Q: The target is the MADF domain-containing protein from Acropora cervicornis: MNWTEDKDILLLKEMGGQGIFHYKAGSRERGAIWQVIASNLTCHKDLFEVTARGVRDRFMLLSRRYKLKTSRELKGSGTGGEELTEYEILIEDMIVLSEESDKKAE

The starting nanobody, numbered sequentially along the chain, is: QVQLAESGGGLVQPGGSLRLSCSASGGIDEFVITGWYRQAPGKQRELVASIASGSPGYTNYADSVKGRFTISRDNVEKRVYLEMNNLKPEDTAVYYCNAVDEDKLYWGQGTQVTVSS

The two are predicted to dock like this:
């Protein structure tokens, strides 16, 4: 099973639509939403079958990859001079929500 | 095994209201997440509303239904309701009840909602 940018975008959109990071890290509710996300992304017509663990792991990989990329790049004052791609907007939003959710679980 | 049953669908005029109900039989009746999805002909099934267990349970709504639809859960009668107000033709679909316990995801058979002028 190969992830593509289109599938990554669909994953991030589904995560936002389901409100996954409203639920605490490690909660039964968050686990249940990963199951729903995986069910909704699974498309037998496209031979794309994913599990709850698979979609969670993919997000963690995307998050780590994006954080490393942005930490290495010299950003200016954080002005809006650069246009973000759809992917970048979505992954930044999900990272922010994920981190805020995990802080509140403490 | 848990079986979900929907009721309350039907034909209404634009601007009208319906109340969908979902009940469960067998197994554990306390679900972690319950909710409603809908599917129109030729379209993918989409989330309408969901509600988490708890008091109060967190609710989540599709943008297209916010302010018009309300999900609620009655833990005594073991039912989940979807109150649909100000219905529009684009709300026409089969509505499915959905429930998730710890390891399994369950779907109802669906109830038809038709909004037609």
């Amino acid at each position: 099973m190969n992830w593509t940018e289109d599938k990554d975008i669909l994953l991030l959109k589904e995560m936002g639509g389901q409100g996954i990071f409203h639920y605490k890290a490690g909660s039964r509710e968050r686990g249940a939403i990963w199951q729903v996300i995986a069910s909704n992304l699974t498309c037998h017509k496209d031979l794309f079958e994913v599990t709850a663990r698979g979609v969670r792991d993919r997000f963690m990989l995307l998050s780590r990859r994006y954080k490393l990329k942005t930490s290495r790049e010299l950003k200016g004052s954080g002005t809006g001079g650069e246009e973000l791609t759809e992917y970048e907007i979505l992954i930044e939003d999900m990272i922010v929500l994920s981190e805020e959710s995990d802080k509140k679980a403490e | 095994q848990v079986q979900l049953a929907e009721s309350g669908g039907g034909l209404v005029q634009p601007g009208g209201s319906l109340r969908l109900s979902c009940s469960a039989s067998g197994g554990i009746d306390e679900f972690v997440i319950t909710g409603w999805y809908r599917q129109a002909p030729g379209k993918q099934r989409e989330l309408v509303a969901s509600i988490a267990s708890g008091s109060p349970g967190y609710t989540n709504y599709a943008d297209s239904v916010k302010g018009r639809f309300t999900i609620s859960r009655d833990n005594v009668e073991k039912r989940v309701y979807l109150e649909m107000n100000n219905l529009k033709p684009e709300d026409t679909a089969v509505y499915y009840c959905n429930a998730v316990d710890e390891d399994k995801l369950y779907w109802g058979q669906g109830t038809q909602v038709t909004v037609s002028s």

A: All structures and binding changes here are computed predictions, not laboratory measurements.

Q: The first trial is V32L/I33R/Y58L. In CDR1, V32 rests against target R28, E29 and A32, and I33 against target Y23, E29 and I33. In CDR2, Y58 contacts target H22 and Y23. What happens?

A: Predicted affinity falls sharply, and no reliable pose emerges. Arginine may suit this partly hydrophobic patch poorly, but the mutations can't be separated.

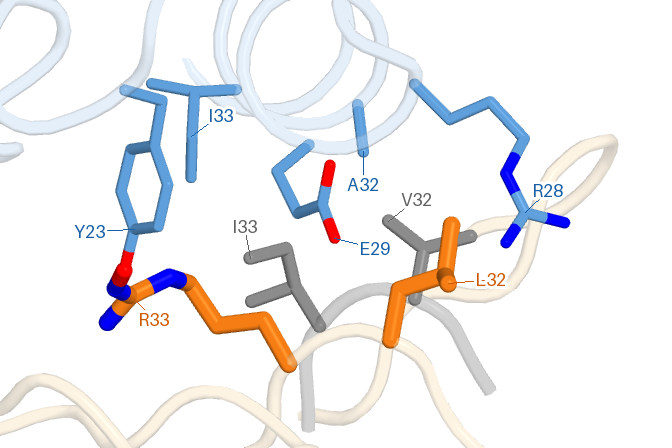
I33R and V32L near target Y23, R28, E29, A32 and I33, with old side chains gray, new ones orange and target residues blue. Dashes in these pictures mark polar contacts in a single prediction; a bond that most other predictions lack is treated as absent in the text.

Q: What about D103H, in CDR3, where the aspartate grazes target Q35?

A: It ranks higher and becomes the running best. Histidine also just grazes Q35, while binder E102 gains contact with target G31. Removing a negative charge may help the loop settle.

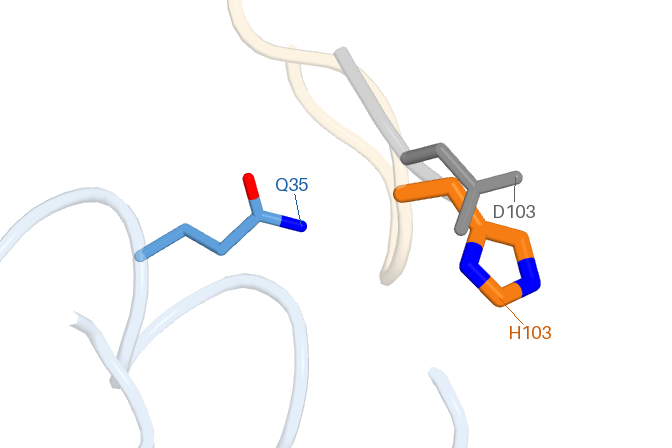
D103H beside target Q35.

Q: Next is S50G/A52D/Y58L, in CDR2. S50 has no steady contact, A52 brushes target Y23, and Y58 lies against target H22 and Y23.

A: Predicted affinity drops steeply. Leucine keeps the tyrosine's partners and G50 stays uninvolved, but D52 presses against target E29. Repulsion between those acids is a plausible cause.

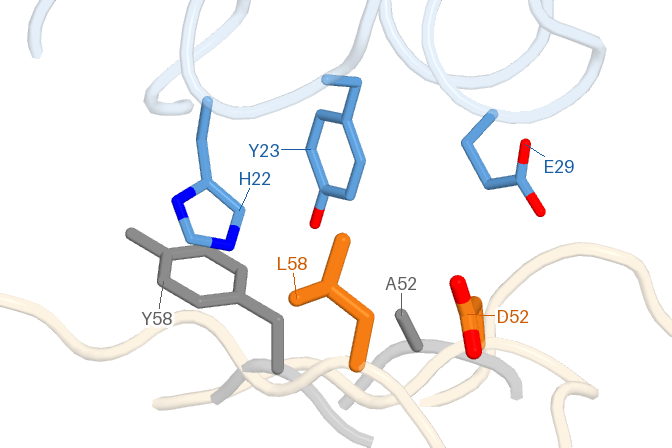
Y58L and A52D with target H22, Y23 and E29.

Q: And V32A/V100G/K104R? V32 contacts target R28 and E29. In CDR3, V100 contacts target A32 and V36, and K104 skims target Q35.

A: Predicted affinity rises, so all three carry forward. The alanine and arginine keep their predecessors' contacts, while G100 only brushes target A32. The binder gains hydrogen bonds from the E30 backbone to target R28 and from R45 to target S39. Smaller side chains may allow closer seating.

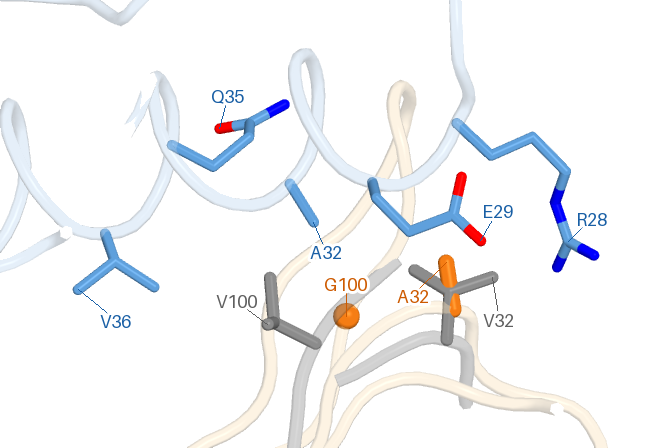
V32A and V100G with target R28, E29, A32, Q35 and V36.

Q: How does Y58N fare alone, replacing the ring against target H22 and Y23?

A: It ranks lower. Asparagine hardly reaches H22, and binder N60 loses its hydrogen bond to the target G17 backbone. A new bond from binder S50 to Y23 apparently can't replace the lost packing.

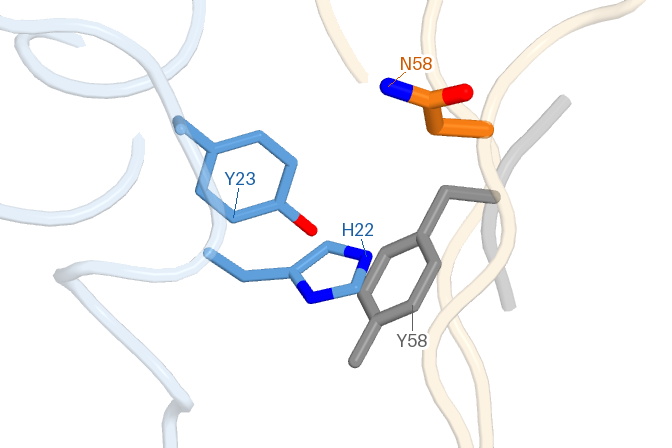
Y58N beside target H22 and Y23.

Q: Take F31Y/I33L/Y58R. F31, in CDR1, grazes target R28; I33 contacts target Y23, E29, A32 and I33; Y58 contacts target H22 and Y23.

A: Predicted affinity falls. Y31 still grazes R28, L33 keeps only target A32 and I33, and R58 keeps only H22. Leaving Y23 less covered may contribute, as may losing the bond from binder N60 to target G17.

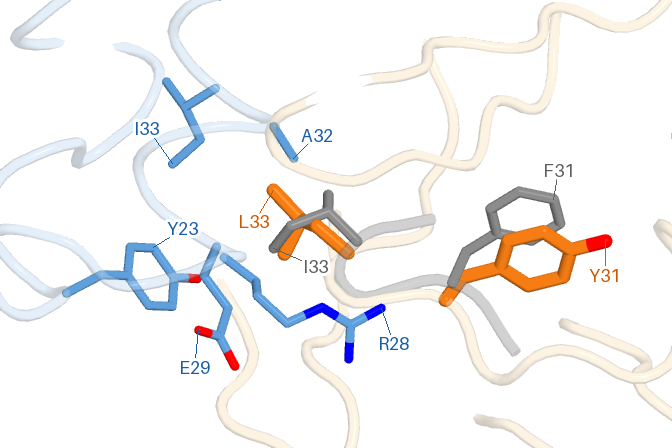
I33L and F31Y with target Y23, R28, E29, A32 and I33.

Q: What of I33Y/D101E/E102S? I33 sits on that same patch. In CDR3, D101 and E102 form salt bridges with target R28, and E102 also touches target G31 and bonds to Q35 through its backbone.

A: This ranks far lower. Y33 leaves Y23 and E29, reaching target V36 and hydrogen-bonding to Q18. E101 keeps its salt bridge, while S102 loses R28. The ring may fit poorly, though no mutation is isolated.

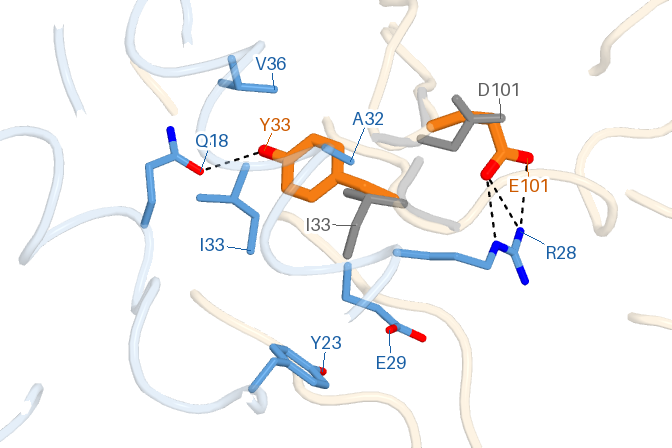
I33Y and D101E with target Q18, Y23, R28, E29, A32, I33 and V36.

Q: Then comes A32Y/S53N/R104T. Binder A32 lies against target R28 and E29, S53 in CDR2 brushes E29, and R104 brushes target Q35.

A: Predicted affinity plunges, leaving no dependable pose. Tyrosine may be too large for the alanine's space.

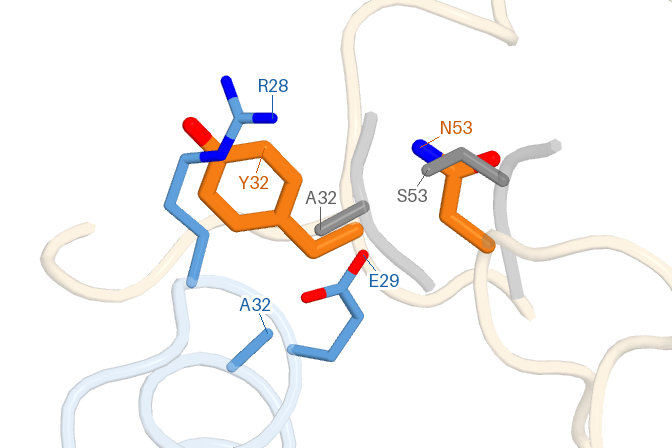
A32Y and S53N near target R28, E29 and A32.

Q: And E102W alone? The glutamate pairs with target R28, touches G31 and makes a backbone hydrogen bond to Q35.

A: The ranking is essentially unchanged, so the glutamate stays. Tryptophan lies against target S27 and R28 and keeps the backbone bond, while binder R104 comes near the like-charged R28. Packing seemingly can substitute for this salt bridge.

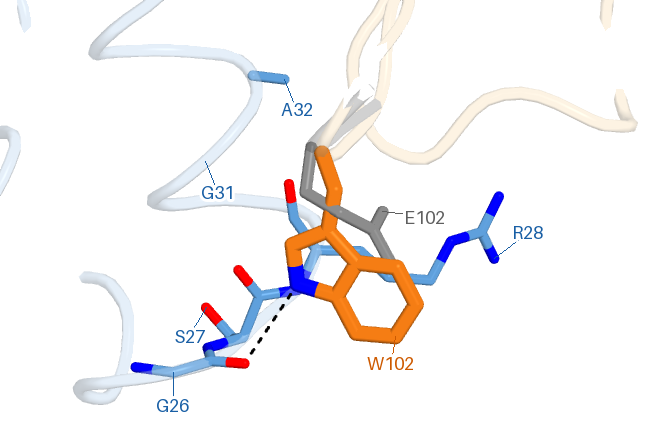
E102W with target G26, S27, R28, G31 and A32.

Q: Consider Y58H/D101N/L105K. Y58 contacts target H22 and Y23, D101 pairs with target R28, and L105, in CDR3, rests on target Q35 and V36.

A: It ranks much lower, with no trustworthy pose. Neutralizing the aspartate or placing a charge against hydrophobic V36 could each be costly.

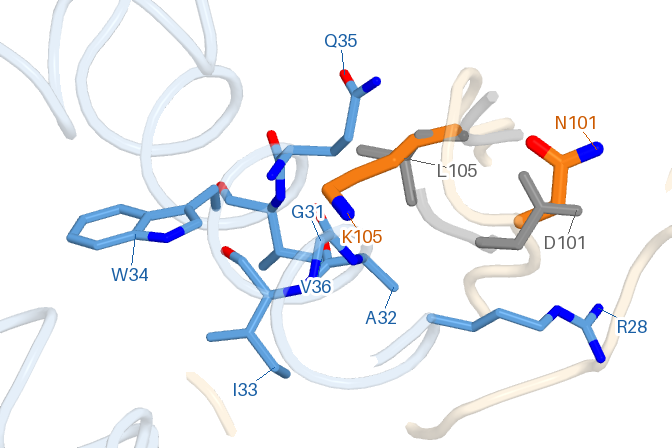
L105K and D101N laid onto the earlier design's pose, near target R28 and G31 through V36.

Q: What does F31Y/I33G/Y58S do? F31 skims target R28, I33 covers target Y23, E29, A32 and I33, and Y58 meets target H22 and Y23.

A: Predicted affinity falls a long way, and the pose shifts. Y31 has no steady partner, G33 merely brushes target Q35, and S58 brushes E29. Binder Y37 now meets target S39, N40 and C43. Stripping away hydrophobic side chains probably unseats the nanobody.

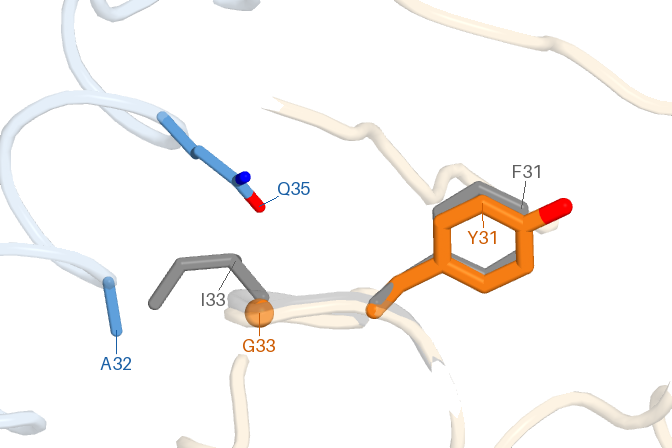
I33G and F31Y near target A32 and Q35, with the old binder laid onto the new pose.

Q: How about F31D/D101E/E102R? F31 grazes target R28, and both acids form salt bridges with it.

A: The design ranks far lower and has no convincing pose. R102 might repel R28, although the other mutations could contribute.

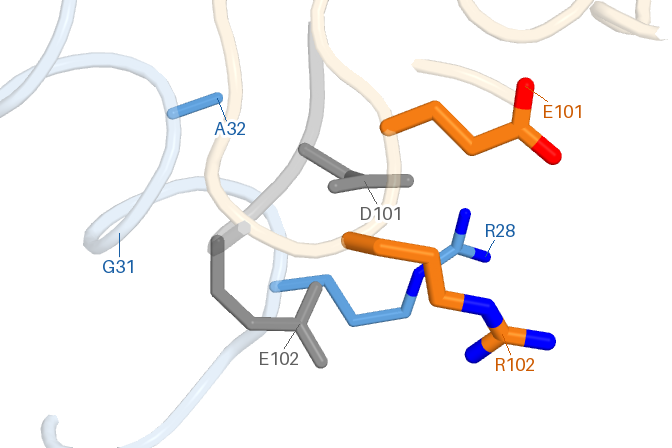
E102R and D101E laid onto the earlier design's pose, near target R28, G31 and A32.

Q: Next, I33M/Y58R/G100Y. I33 contacts target Y23, E29, A32 and I33, Y58 contacts target H22 and Y23, and G100 skims target A32.

A: Predicted affinity drops heavily. M33 loses target I33, R58 trades packing for a hydrogen bond to the H22 backbone, and Y100 lies on target G31, A32 and Q35. Its bulk may displace neighbors, since binder E30 and N60 lose their bonds to target R28 and G17, respectively.

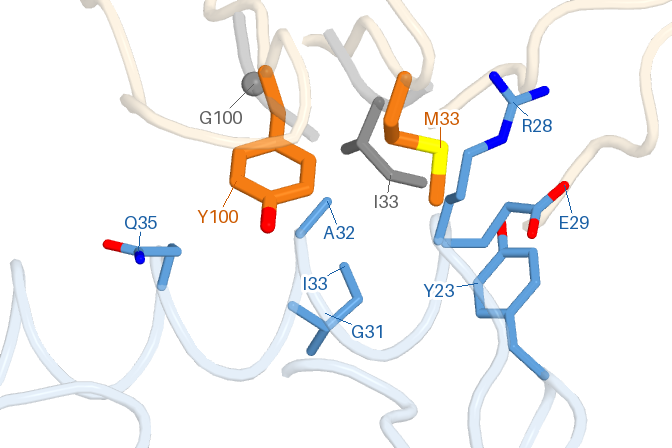
I33M and G100Y with target Y23, R28, E29, G31, A32, I33 and Q35.

Q: And A52G/Y58I/L105P? A52 brushes target Y23 and E29, Y58 lies against target H22 and Y23, and L105 against target Q35 and V36.

A: This ranks higher and becomes the running best. I58 and P105 keep their predecessors' partners. G52 and I58 form backbone hydrogen bonds to Y23, as binder H103 does to Q35. Together these may outweigh binder R45's lost bonds to target S39 and N40.

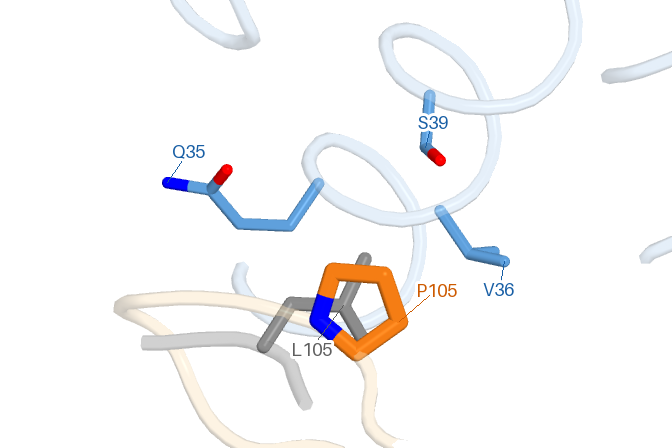
L105P with target Q35, V36 and S39.

Q: What about I33W/I51H/T59V? I33 now rests on target A32 and I33. In CDR2, I51 grazes target Y23, and T59 has no steady partner.

A: Predicted affinity falls steeply, with no credible pose. Tryptophan could crowd the target helix, or histidine could disturb the nanobody's fold.

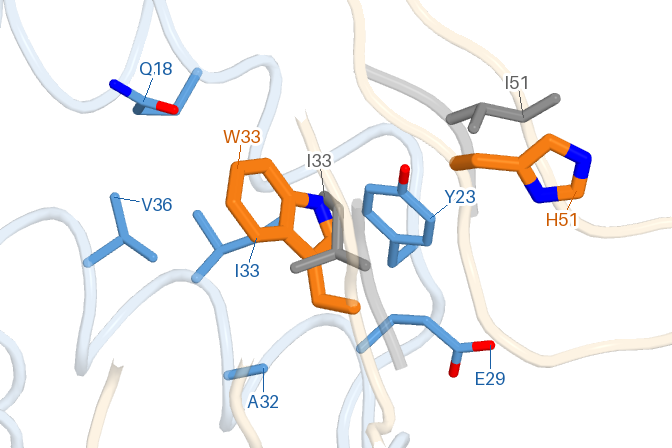
I33W and I51H near target Q18, Y23, E29, A32, I33 and V36.

Q: And G54S, where the CDR2 glycine just reaches target E29?

A: The ranking holds about level, and glycine stays. Serine also only grazes E29, suggesting a peripheral position.

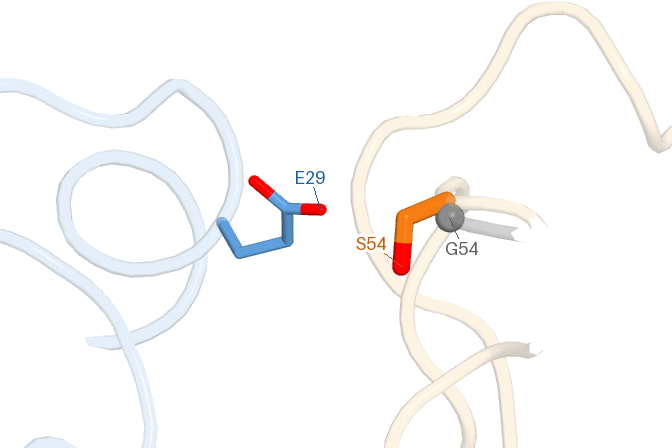
G54S beside target E29.

Q: Which design is best overall?

A: The one carrying V32A/A52G/Y58I/V100G/D103H/K104R/L105P. It ranks far higher than the start, and its predicted interface is confident. Its sequence is: QVQLAESGGGLVQPGGSLRLSCSASGGIDEFAITGWYRQAPGKQRELVASIGSGSPGITNYADSVKGRFTISRDNVEKRVYLEMNNLKPEDTAVYYCNAGDEHRPYWGQGTQVTVSS

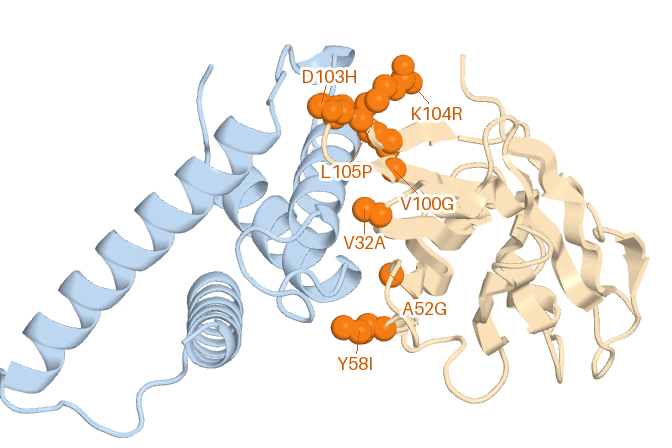
The final complex, target pale blue and binder pale orange, with side chains that differ from the start as orange spheres.

Q: What does this target want from a binder?

A: The predictions favor compact nonpolar side chains along its helix: alanine at binder position 32 against target R28 and E29, isoleucine at 33 against target A32 and I33, and proline at 105 with W107 against target V36. Position 58 does best with a side chain that covers target H22 and Y23, as isoleucine or tyrosine does.

Hydrogen bonds complete the interface: binder Y37 to target Q18, N60 to the target G17 and Q18 backbone, S53 to target E29, and the backbones of 52 and 58 to target Y23 and of 102 and 103 to target Q35. Target R28 accepts glutamate or tryptophan at 102, and histidine beats aspartate at 103.

The predictions disfavor asparagine at 58. Less certainly, because these came in combinations, they argue against bulk at 32 or 100, replacing binder I33 or D101, an acid at 52 facing target E29, and positive charge at 102 or 105.